# Reading a Nanobody Interface on a Bacterial Glutaredoxin

## The surface under the binder

The target is a glutaredoxin from Gammaproteobacteria, a small protein that carries out thiol-disulfide chemistry. The binder, a nanobody, covers a mixed patch: an exposed phenylalanine on one loop, a strand end with a basic residue, an acidic turn leading into a helix, and a greasy stretch of helix and loop beyond it. Both chains are numbered sequentially from the first residue shown, so the nanobody numbers do not follow an antibody scheme.

Target sequence: MTGSAKVTVYTSAFCPYCIWAKRLLAEKPNIELNEIRIDQEPAQADIMVERSGGRMTVPQIFIGELHIGGYDDMAALDRDGRLDPILKESAEADG

Starting nanobody: EVQLVESGGGVVQPGGSLRLSCVASRILSSNSIMAWYRQTPGNQRDWLATIASEGWTEYADSVKGRFTVSRDNAKNTVYLQMNSLRPEDTALYYCRDIFGIYWGQGTLVTVSS

A model of the two together, with the target as the first chain:
Amino acid sequence: MTGSAKVTVYTSAFCPYCIWAKRLLAEKPNIELNEIRIDQEPAQADIMVERSGGRMTVPQIFIGELHIGGYDDMAALDRDGRLDPILKESAEADG
Amino acid sequence: EVQLVESGGGVVQPGGSLRLSCVASRILSSNSIMAWYRQTPGNQRDWLATIASEGWTEYADSVKGRFTVSRDNAKNTVYLQMNSLRPEDTALYYCRDIFGIYWGQGTLVTVSS
Repeated sequence: MTGSAKVTVYTSAFCPYCIWAKRLLAEKPNIELNEIRIDQEPAQADIMVERSGGRMTVPQIFIGELHIGGYDDMAALDRDGRLDPILKESAEADG
Repeated sequence: EVQLVESGGGVVQPGGSLRLSCVASRILSSNSIMAWYRQTPGNQRDWLATIASEGWTEYADSVKGRFTVSRDNAKNTVYLQMNSLRPEDTALYYCRDIFGIYWGQGTLVTVSS
């Protein structure tokens, strides 16, 4: 049985790139998406900044513990055919 | 680092209204996203509302229709207009930039007869 890639997306209200990030991820199979609204959970904003090496923007995307970056970073990986292998490796490690 | 000072709390009867203010220590960026929260003893802070610049707002279901968030960037101030107050709205109220690190002392709202 194949596991799911655990993907965490930090978001906030009124964030168009957050919508685009979630839309891209929704097209991928075997994703366990965990959205963290940092405006609703302010302690999570501090955690996002620490995990991202100081980035104070949303979205921030993590596959497992791997920091992908923001939407532009993820979209570039997807265009280069590099996102799907990362997701598959994360799902297999979990499963 | 922007520090924010909440004020405007007090004692009101059920059904009453209050307007809270949150004054920033430096000019609020037009791109800042500000939020209001409240806390009762023994509980975590609950999110109430988020405001981006120029009237983009979102509310928690528990306060939608009763509370209105607004901002006046010229005064470095965010407001929370609270109407139709209920005893369960009794709490310490805070505002913060969503990327902020520190909490102010808050402003106490007590709704009782």

In the starting design, CDR3 residue F99 sits against target residues I38, M56, T57 and V58, while its neighbour I98 rests on target D39. In CDR2, T50 contacts A13 and hydrogen-bonds to D39, A52 and W56 both lie against F14, and E58 forms a salt bridge with R37 despite having the like-charged D39 close by. The framework helps too: the Y37 side chain hydrogen-bonds to the backbone of D39 and contacts P42, W103 also meets P42, and W47 covers Q40.

The structures here are models, and whether each change helps or hurts binding is a computed prediction that no experiment has confirmed. Each variant is compared with the best design so far, which at first is the starting design.

## The CDR3 tip and the base of the loops

The first variant carries F99L, at the tip of CDR3. In summary, it is predicted to be a neutral change, and the starting design stays in place. F99 touches I38, M56, T57 and V58; L99 keeps only I38 and M56. Nearby, binder T50 trades its contact with A13 for one with F14. Leucine is still greasy, which probably lets it hold the core of this nonpolar patch even with fewer neighbours.

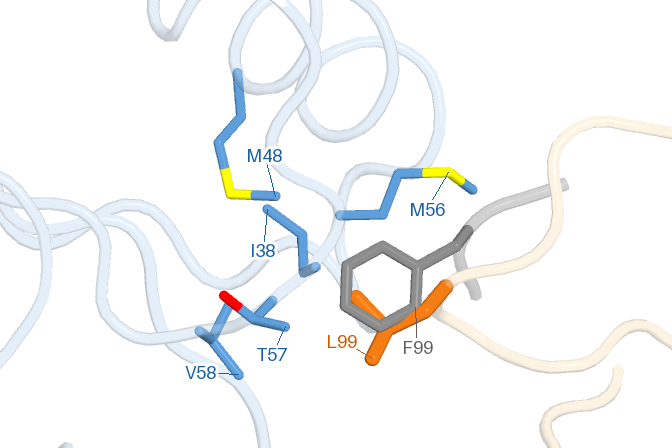
F99L, with the old side chain in gray, the new one in orange, and target residues I38, M48, M56, T57 and V58 in blue. Each close-up shows one of several predicted models, with close polar atoms joined by dashes; some don't hold up in repeat predictions, and the text doesn't count them.

The next variant carries A35N, in CDR1. With N35 in place, binding is predicted to be much weaker than for the best design so far, so A35 stays. A35 itself makes no steady contact with the target, and the model of the variant does not settle into a reliable pose, so there are no new contacts to read. Asparagine is larger and more polar than alanine, and either property may disturb this position.

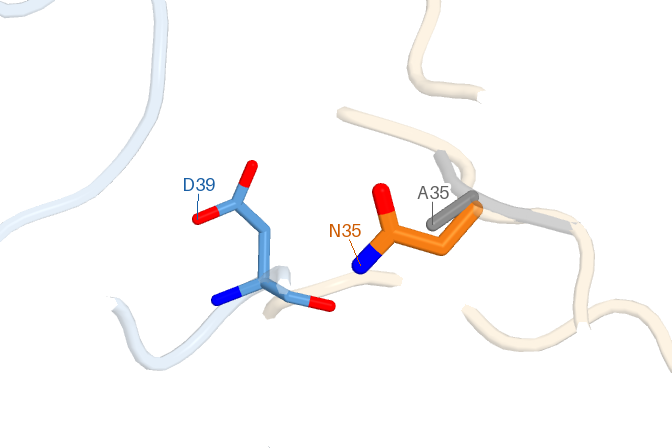
A35N laid onto the earlier design's pose, with target residue D39.

I51F is a substitution in CDR2. The binder bearing it is predicted to engage the target more tightly than the starting design does, and it becomes the best design so far. I51 has no steady target contact, and F51 only grazes F14. An aromatic ring near another aromatic ring is plausible chemistry, but so light a touch explains little of the gain.

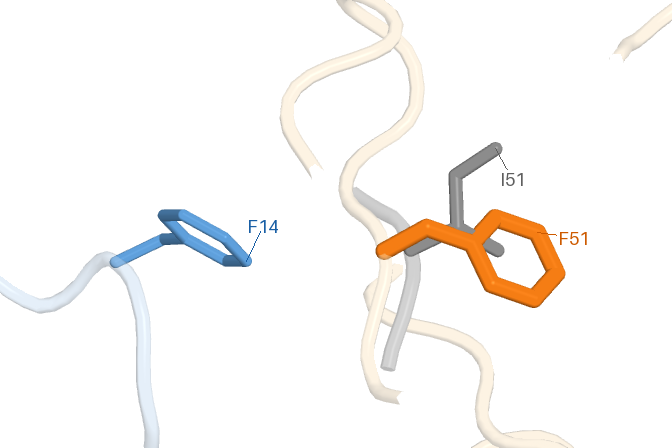
I51F, with target residue F14.

F99Y returns to the CDR3 tip, now in the background containing F51. In summary, a large setback is predicted, and F99 is kept. In this background F99 reaches M48 as well as I38, M56, T57 and V58. With Y99 the model gives no dependable placement of the binder. Tyrosine adds a polar hydroxyl to the ring, which may be awkward in such a greasy setting, though without a reliable pose this is only a guess.

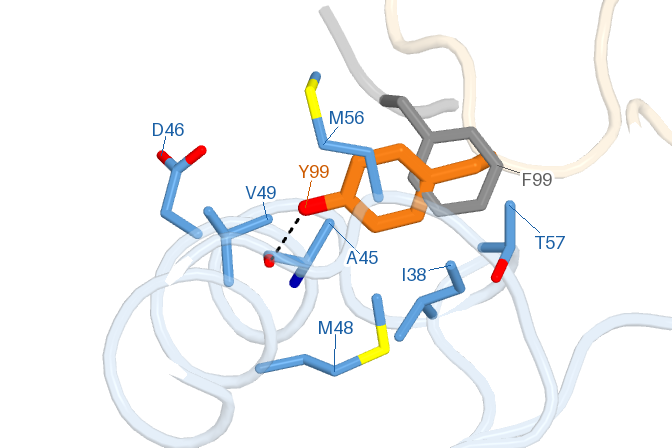
F99Y, with target residues including I38, M48, M56 and T57.

## The charged edge of CDR2

E58L changes the residue that faces R37. With L58 in place, binding is predicted to be weaker than for the best design so far, and E58 remains. E58 touches F14 and pairs with R37, although D39, of like charge, is close. L58 keeps the F14 contact but cannot form the salt bridge. Removing the glutamate also removes its repulsion with D39, so the prediction suggests that the attraction to R37 matters more.

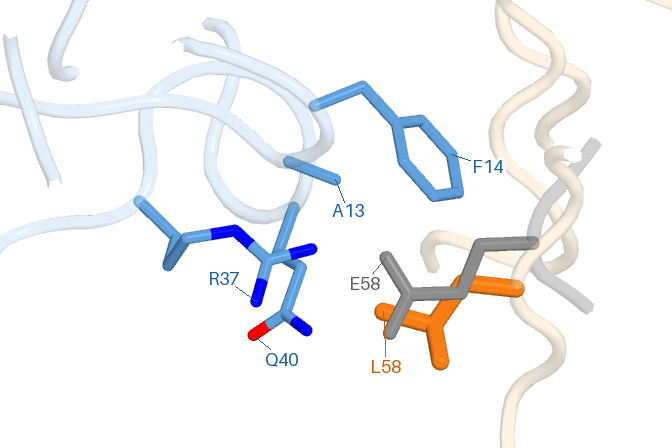
E58L, with target residues A13, F14, R37 and Q40.

E58H places a different side chain at the same position. The binder bearing it is predicted to engage the target far less tightly than the best design so far, which is unchanged. The E58 contacts with F14 and R37 are the ones at stake again, and this time the modelled complex has no trustworthy arrangement. Histidine, like leucine, lacks the negative charge that pairs with R37, which may account for at least part of the loss.

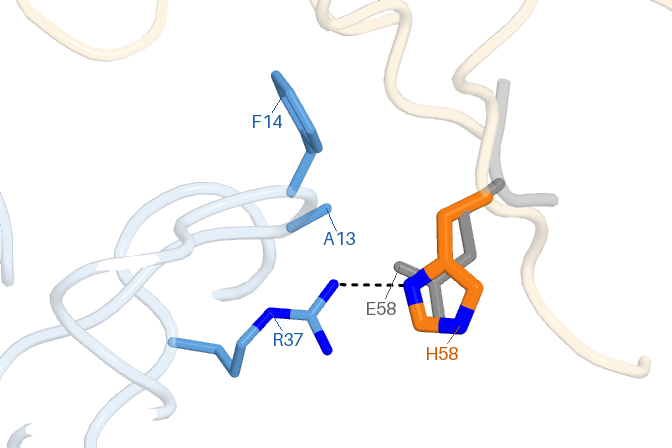
E58H, with target residues A13, F14 and R37.

## CDR1 and the approach to the helix

A35L puts a greasy side chain at the CDR1 position seen earlier with asparagine. In summary, this is predicted to be a severe setback, and A35 stays. A35 makes at most a faint contact with D39, and the variant again yields no reliable pose. Because L35 is nonpolar, polarity alone cannot explain the trouble here. What leucine and asparagine share is that both are larger than alanine, so limited space is the simpler inference.

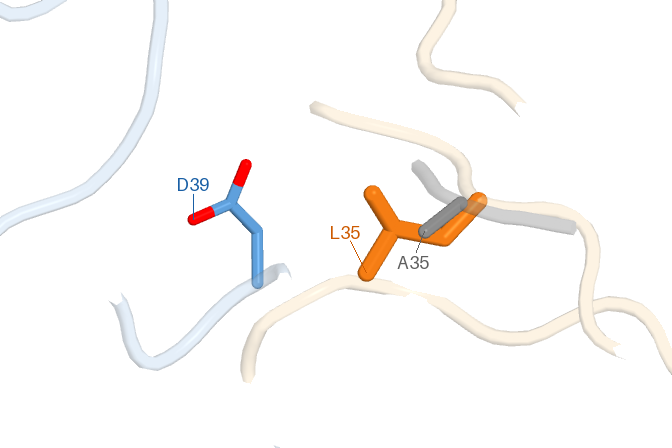
A35L laid onto the earlier design's pose, with target residue D39.

R96E reverses a charge at the start of CDR3. With E96 in place, binding is predicted to be far weaker than for the best design so far, and R96 is retained. The arginine has only a slight contact with P42, at the start of a target helix, and the variant's pose is too uncertain to interpret. Swapping a positive charge for a negative one is a drastic change, but the lost contact is too small to explain the size of the effect.

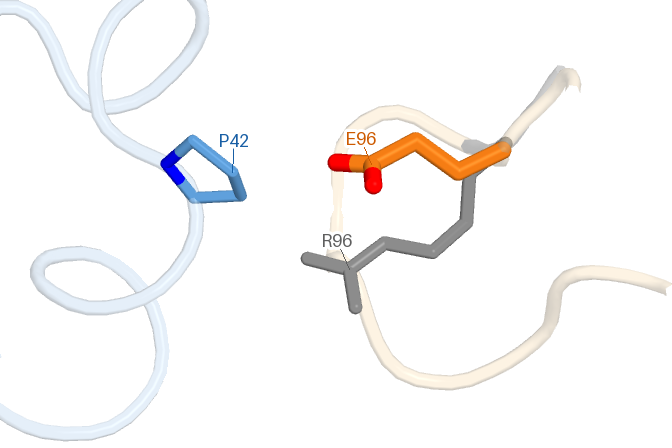
R96E laid onto the earlier design's pose, with target residue P42.

F99I tries a branched aliphatic side chain at the CDR3 tip. The binder bearing it is predicted to engage the target less tightly than the best design so far, so F99 stays. Of the phenylalanine's contacts with I38, M48, M56, T57 and V58, only the one with M56 survives. Isoleucine is as greasy as leucine, so greasiness alone does not seem to be enough; the side chain must also reach its neighbours. The comparison with F99L is loose, since that variant lacks F51.

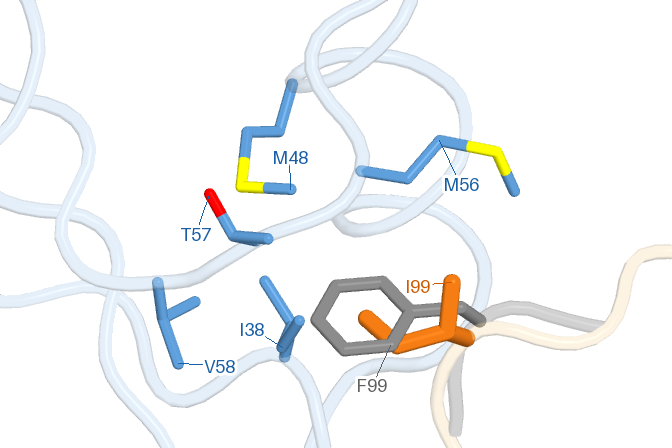
F99I, with target residues I38, M48, M56, T57 and V58.

I33S replaces a nonpolar CDR1 residue with a small polar one. In summary, a setback is predicted, and I33 is kept. I33 lightly brushes S12, A13 and F14, whereas S33 has no steady contact with the target. Elsewhere, the R96 side chain gains a hydrogen bond to the backbone of P42, yet the overall prediction is still unfavourable. Losing greasy surface beside A13 and F14 is a likely contributor.

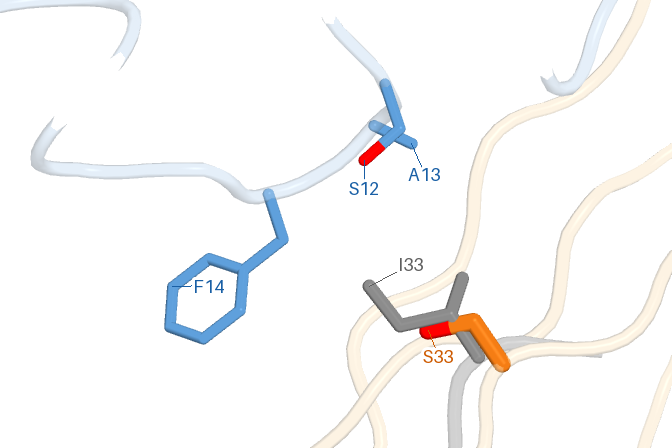
I33S, with target residues S12, A13 and F14.

## The phenylalanine side and the acidic turn

W56E swaps a large aromatic for a charged side chain in CDR2. With E56 in place, binding is predicted to be stronger than for the best design so far, and the variant takes over that role, now carrying F51 and E56. W56 lies against F14, and E56 still does. Meanwhile F99 loses its contact with M48. Nothing in these contacts explains the gain; they show only that an aromatic residue is not essential here.

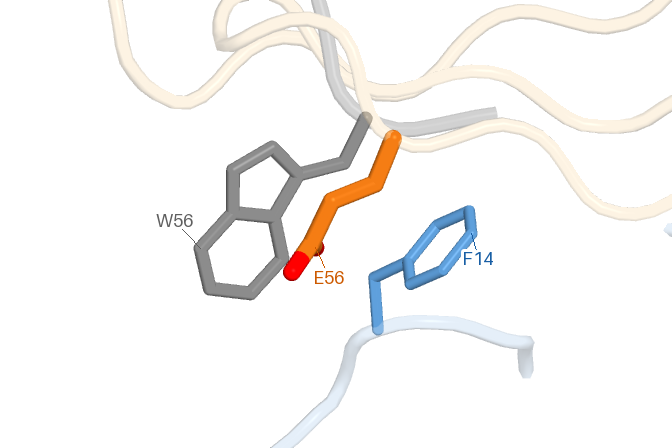
W56E, with target residue F14.

I98H is a CDR3 substitution next to F99. The binder bearing it is predicted to engage the target much less tightly than the best design so far, which stands. I98 sits against D39, and with H98 the model no longer offers a firm pose. Histidine might seem a natural neighbour for an acidic residue, but the prediction does not bear that out. Its greater polarity may suit this spot less well than isoleucine's greasy side chain.

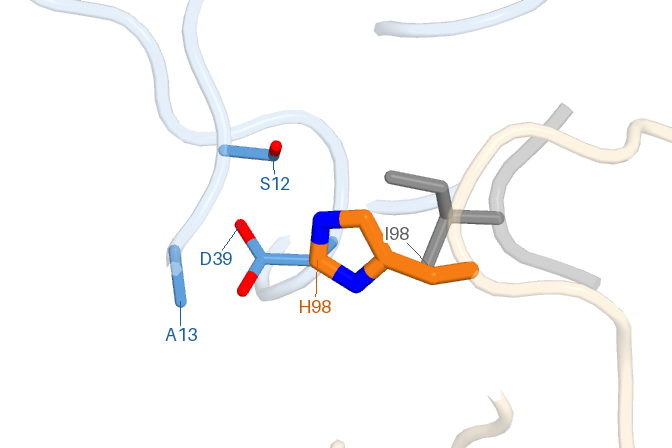
I98H laid onto the earlier design's pose, with target residues S12, A13 and D39.

A52N enlarges a small CDR2 residue and makes it polar. In summary, an improvement is predicted, and the best design so far now carries F51, N52 and E56. A52 touches F14, and N52 does the same. The list of contacts is therefore unchanged and gives no clear reason for the gain. A somewhat larger side chain could cover more of F14, but that remains an inference.

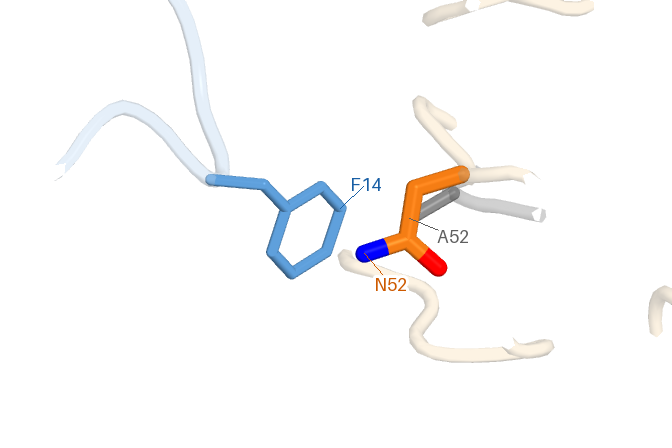
A52N, with target residue F14.

T50H alters the CDR2 residue that bridges the phenylalanine side and the acidic turn. With H50 in place, binding is predicted to be far weaker than for the best design so far, and T50 remains. T50 touches A13, F14 and D39 and also hydrogen-bonds to D39. The histidine variant has no pose firm enough to show what replaces them. Histidine is polar too, so its larger size is the more likely difficulty.

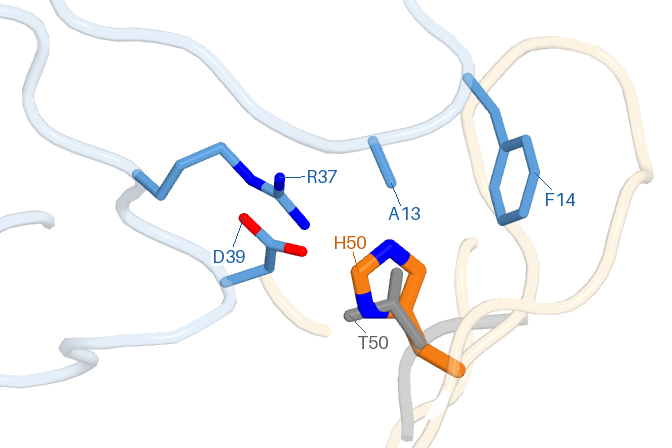
T50H laid onto the earlier design's pose, with target residues A13, F14, R37 and D39.

A35K brings a long, positively charged side chain to CDR1. The binder bearing it is predicted to engage the target far less tightly than the best design so far, and A35 is kept. The alanine has no steady target contact, and the variant's placement cannot be relied on. Polar, greasy and charged replacements have now all fared badly here, and all are larger than alanine, which fits the idea of a tight space.

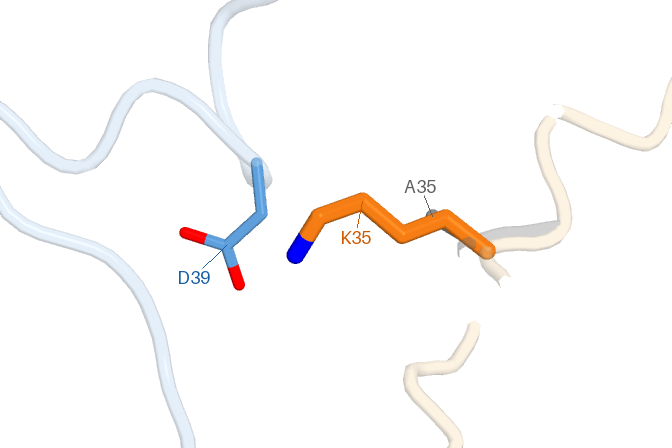
A35K laid onto the earlier design's pose, with target residue D39.

N52F tests an aromatic ring at the CDR2 position facing F14. In summary, a large setback is predicted, and N52 stays. N52 lies against F14, while the model with F52 has no convincing pose. Two aromatic residues might be expected to pair well, but the phenylalanine may simply be too bulky for this position.

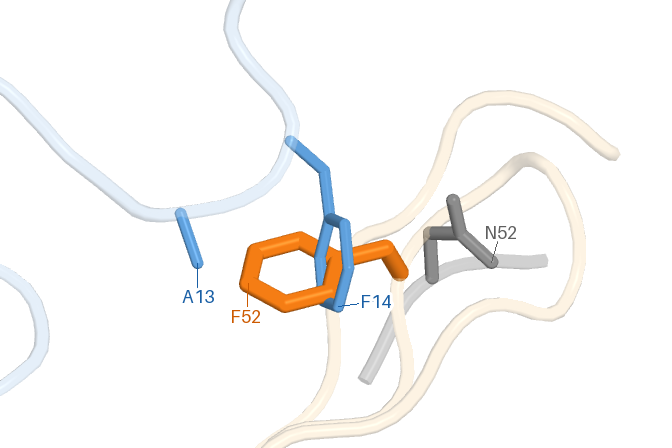
N52F laid onto the earlier design's pose, with target residues A13 and F14.

T50V removes a hydroxyl while keeping the side chain nearly the same size. With V50 in place, binding is predicted to be weaker than for the best design so far, so T50 stays. V50 keeps the contacts with A13, F14 and D39 but loses the hydrogen bond to D39. Because so little else changes, that lost bond is a good candidate for the cause.

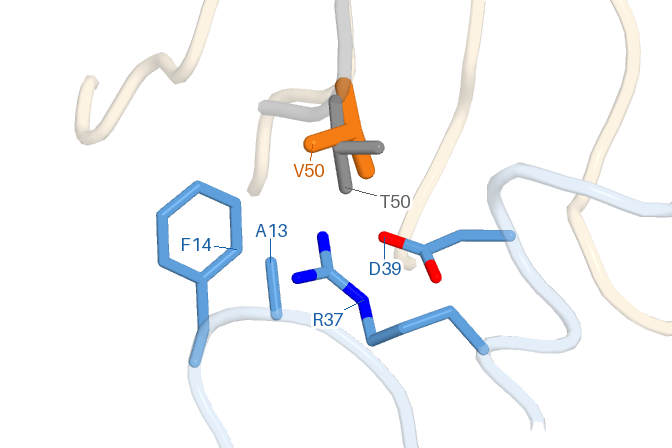
T50V, with target residues A13, F14, R37 and D39.

F99Y appears again, this time with N52 and E56 present alongside F51. The binder bearing it is now predicted to engage the target about as tightly as the best design so far, which is left unchanged. Y99 keeps the contacts with I38, M56, T57 and V58, and its side chain adds a hydrogen bond to the backbone of V58. That bond may offset the cost of a polar group in a greasy patch. The contacts do not explain why the same substitution looked so poor in the earlier background.

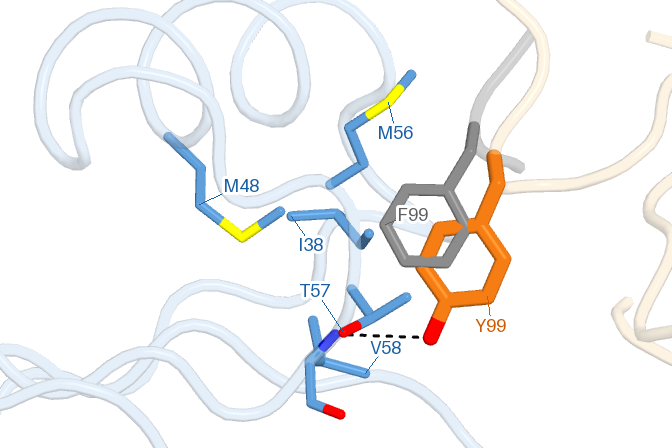
F99Y in the later background, with target residues I38, M48, M56, T57 and V58.

I98T puts a smaller, more polar side chain beside D39. In summary, a setback is predicted, and I98 is retained. T98 still touches D39, so the contact list shows no loss. As with histidine at this position, the substitution gives up greasy character, which is a plausible but unproven reason.

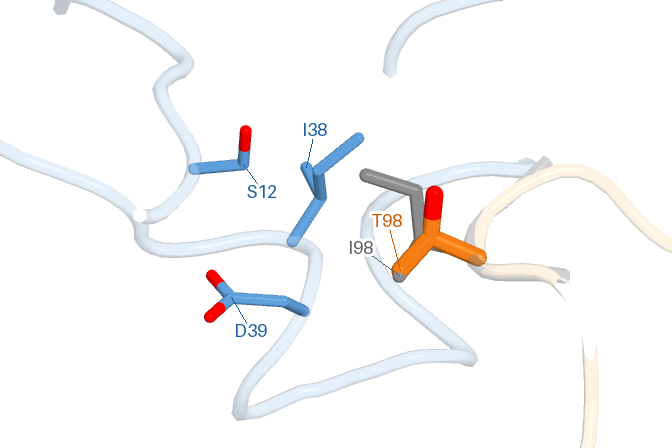
I98T, with target residues S12, I38 and D39.

The best design overall therefore combines I51F, W56E and A52N, and it is predicted to bind far more strongly than the starting design.

Best design: EVQLVESGGGVVQPGGSLRLSCVASRILSSNSIMAWYRQTPGNQRDWLATFNSEGETEYADSVKGRFTVSRDNAKNTVYLQMNSLRPEDTALYYCRDIFGIYWGQGTLVTVSS

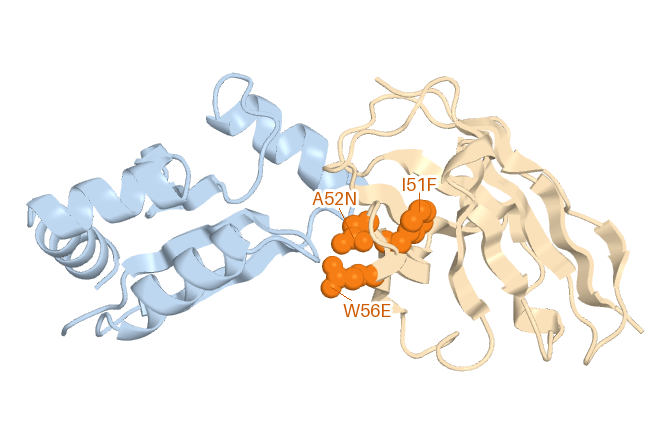
The whole final complex, with the target in pale blue, the binder in pale orange, and the side chains that differ from the start as orange spheres.

## What this glutaredoxin surface asks of a binder

The predictions favor a greasy side chain at binder position 99, set against target residues I38, M56, T57 and V58. Phenylalanine serves well and leucine looks equivalent in the starting background, while isoleucine loses most of the contacts. Tyrosine depends on its background and deserves caution. At 98, isoleucine beside D39 is preferred to the more polar threonine and histidine.

Around the acidic turn, T50 is best kept: it is compact and hydrogen-bonds to D39, and both valine and histidine are predicted to be worse. E58 should keep its negative charge for R37, even with D39 nearby. The framework contacts of Y37, W47 and W103 persist in the best design, but no variant tests them.

Near F14, the predictions favor phenylalanine at 51, asparagine at 52 and glutamate at 56, though the contacts explain these gains poorly. An aromatic residue is not a safe default on this side, since phenylalanine at 52 is strongly disfavored. Isoleucine at 33 is preferred to serine.

Finally, residues with little target contact can still matter. Position 35 is best left as alanine, since every larger replacement tried is predicted to do great harm, and reversing the charge of R96 is best avoided.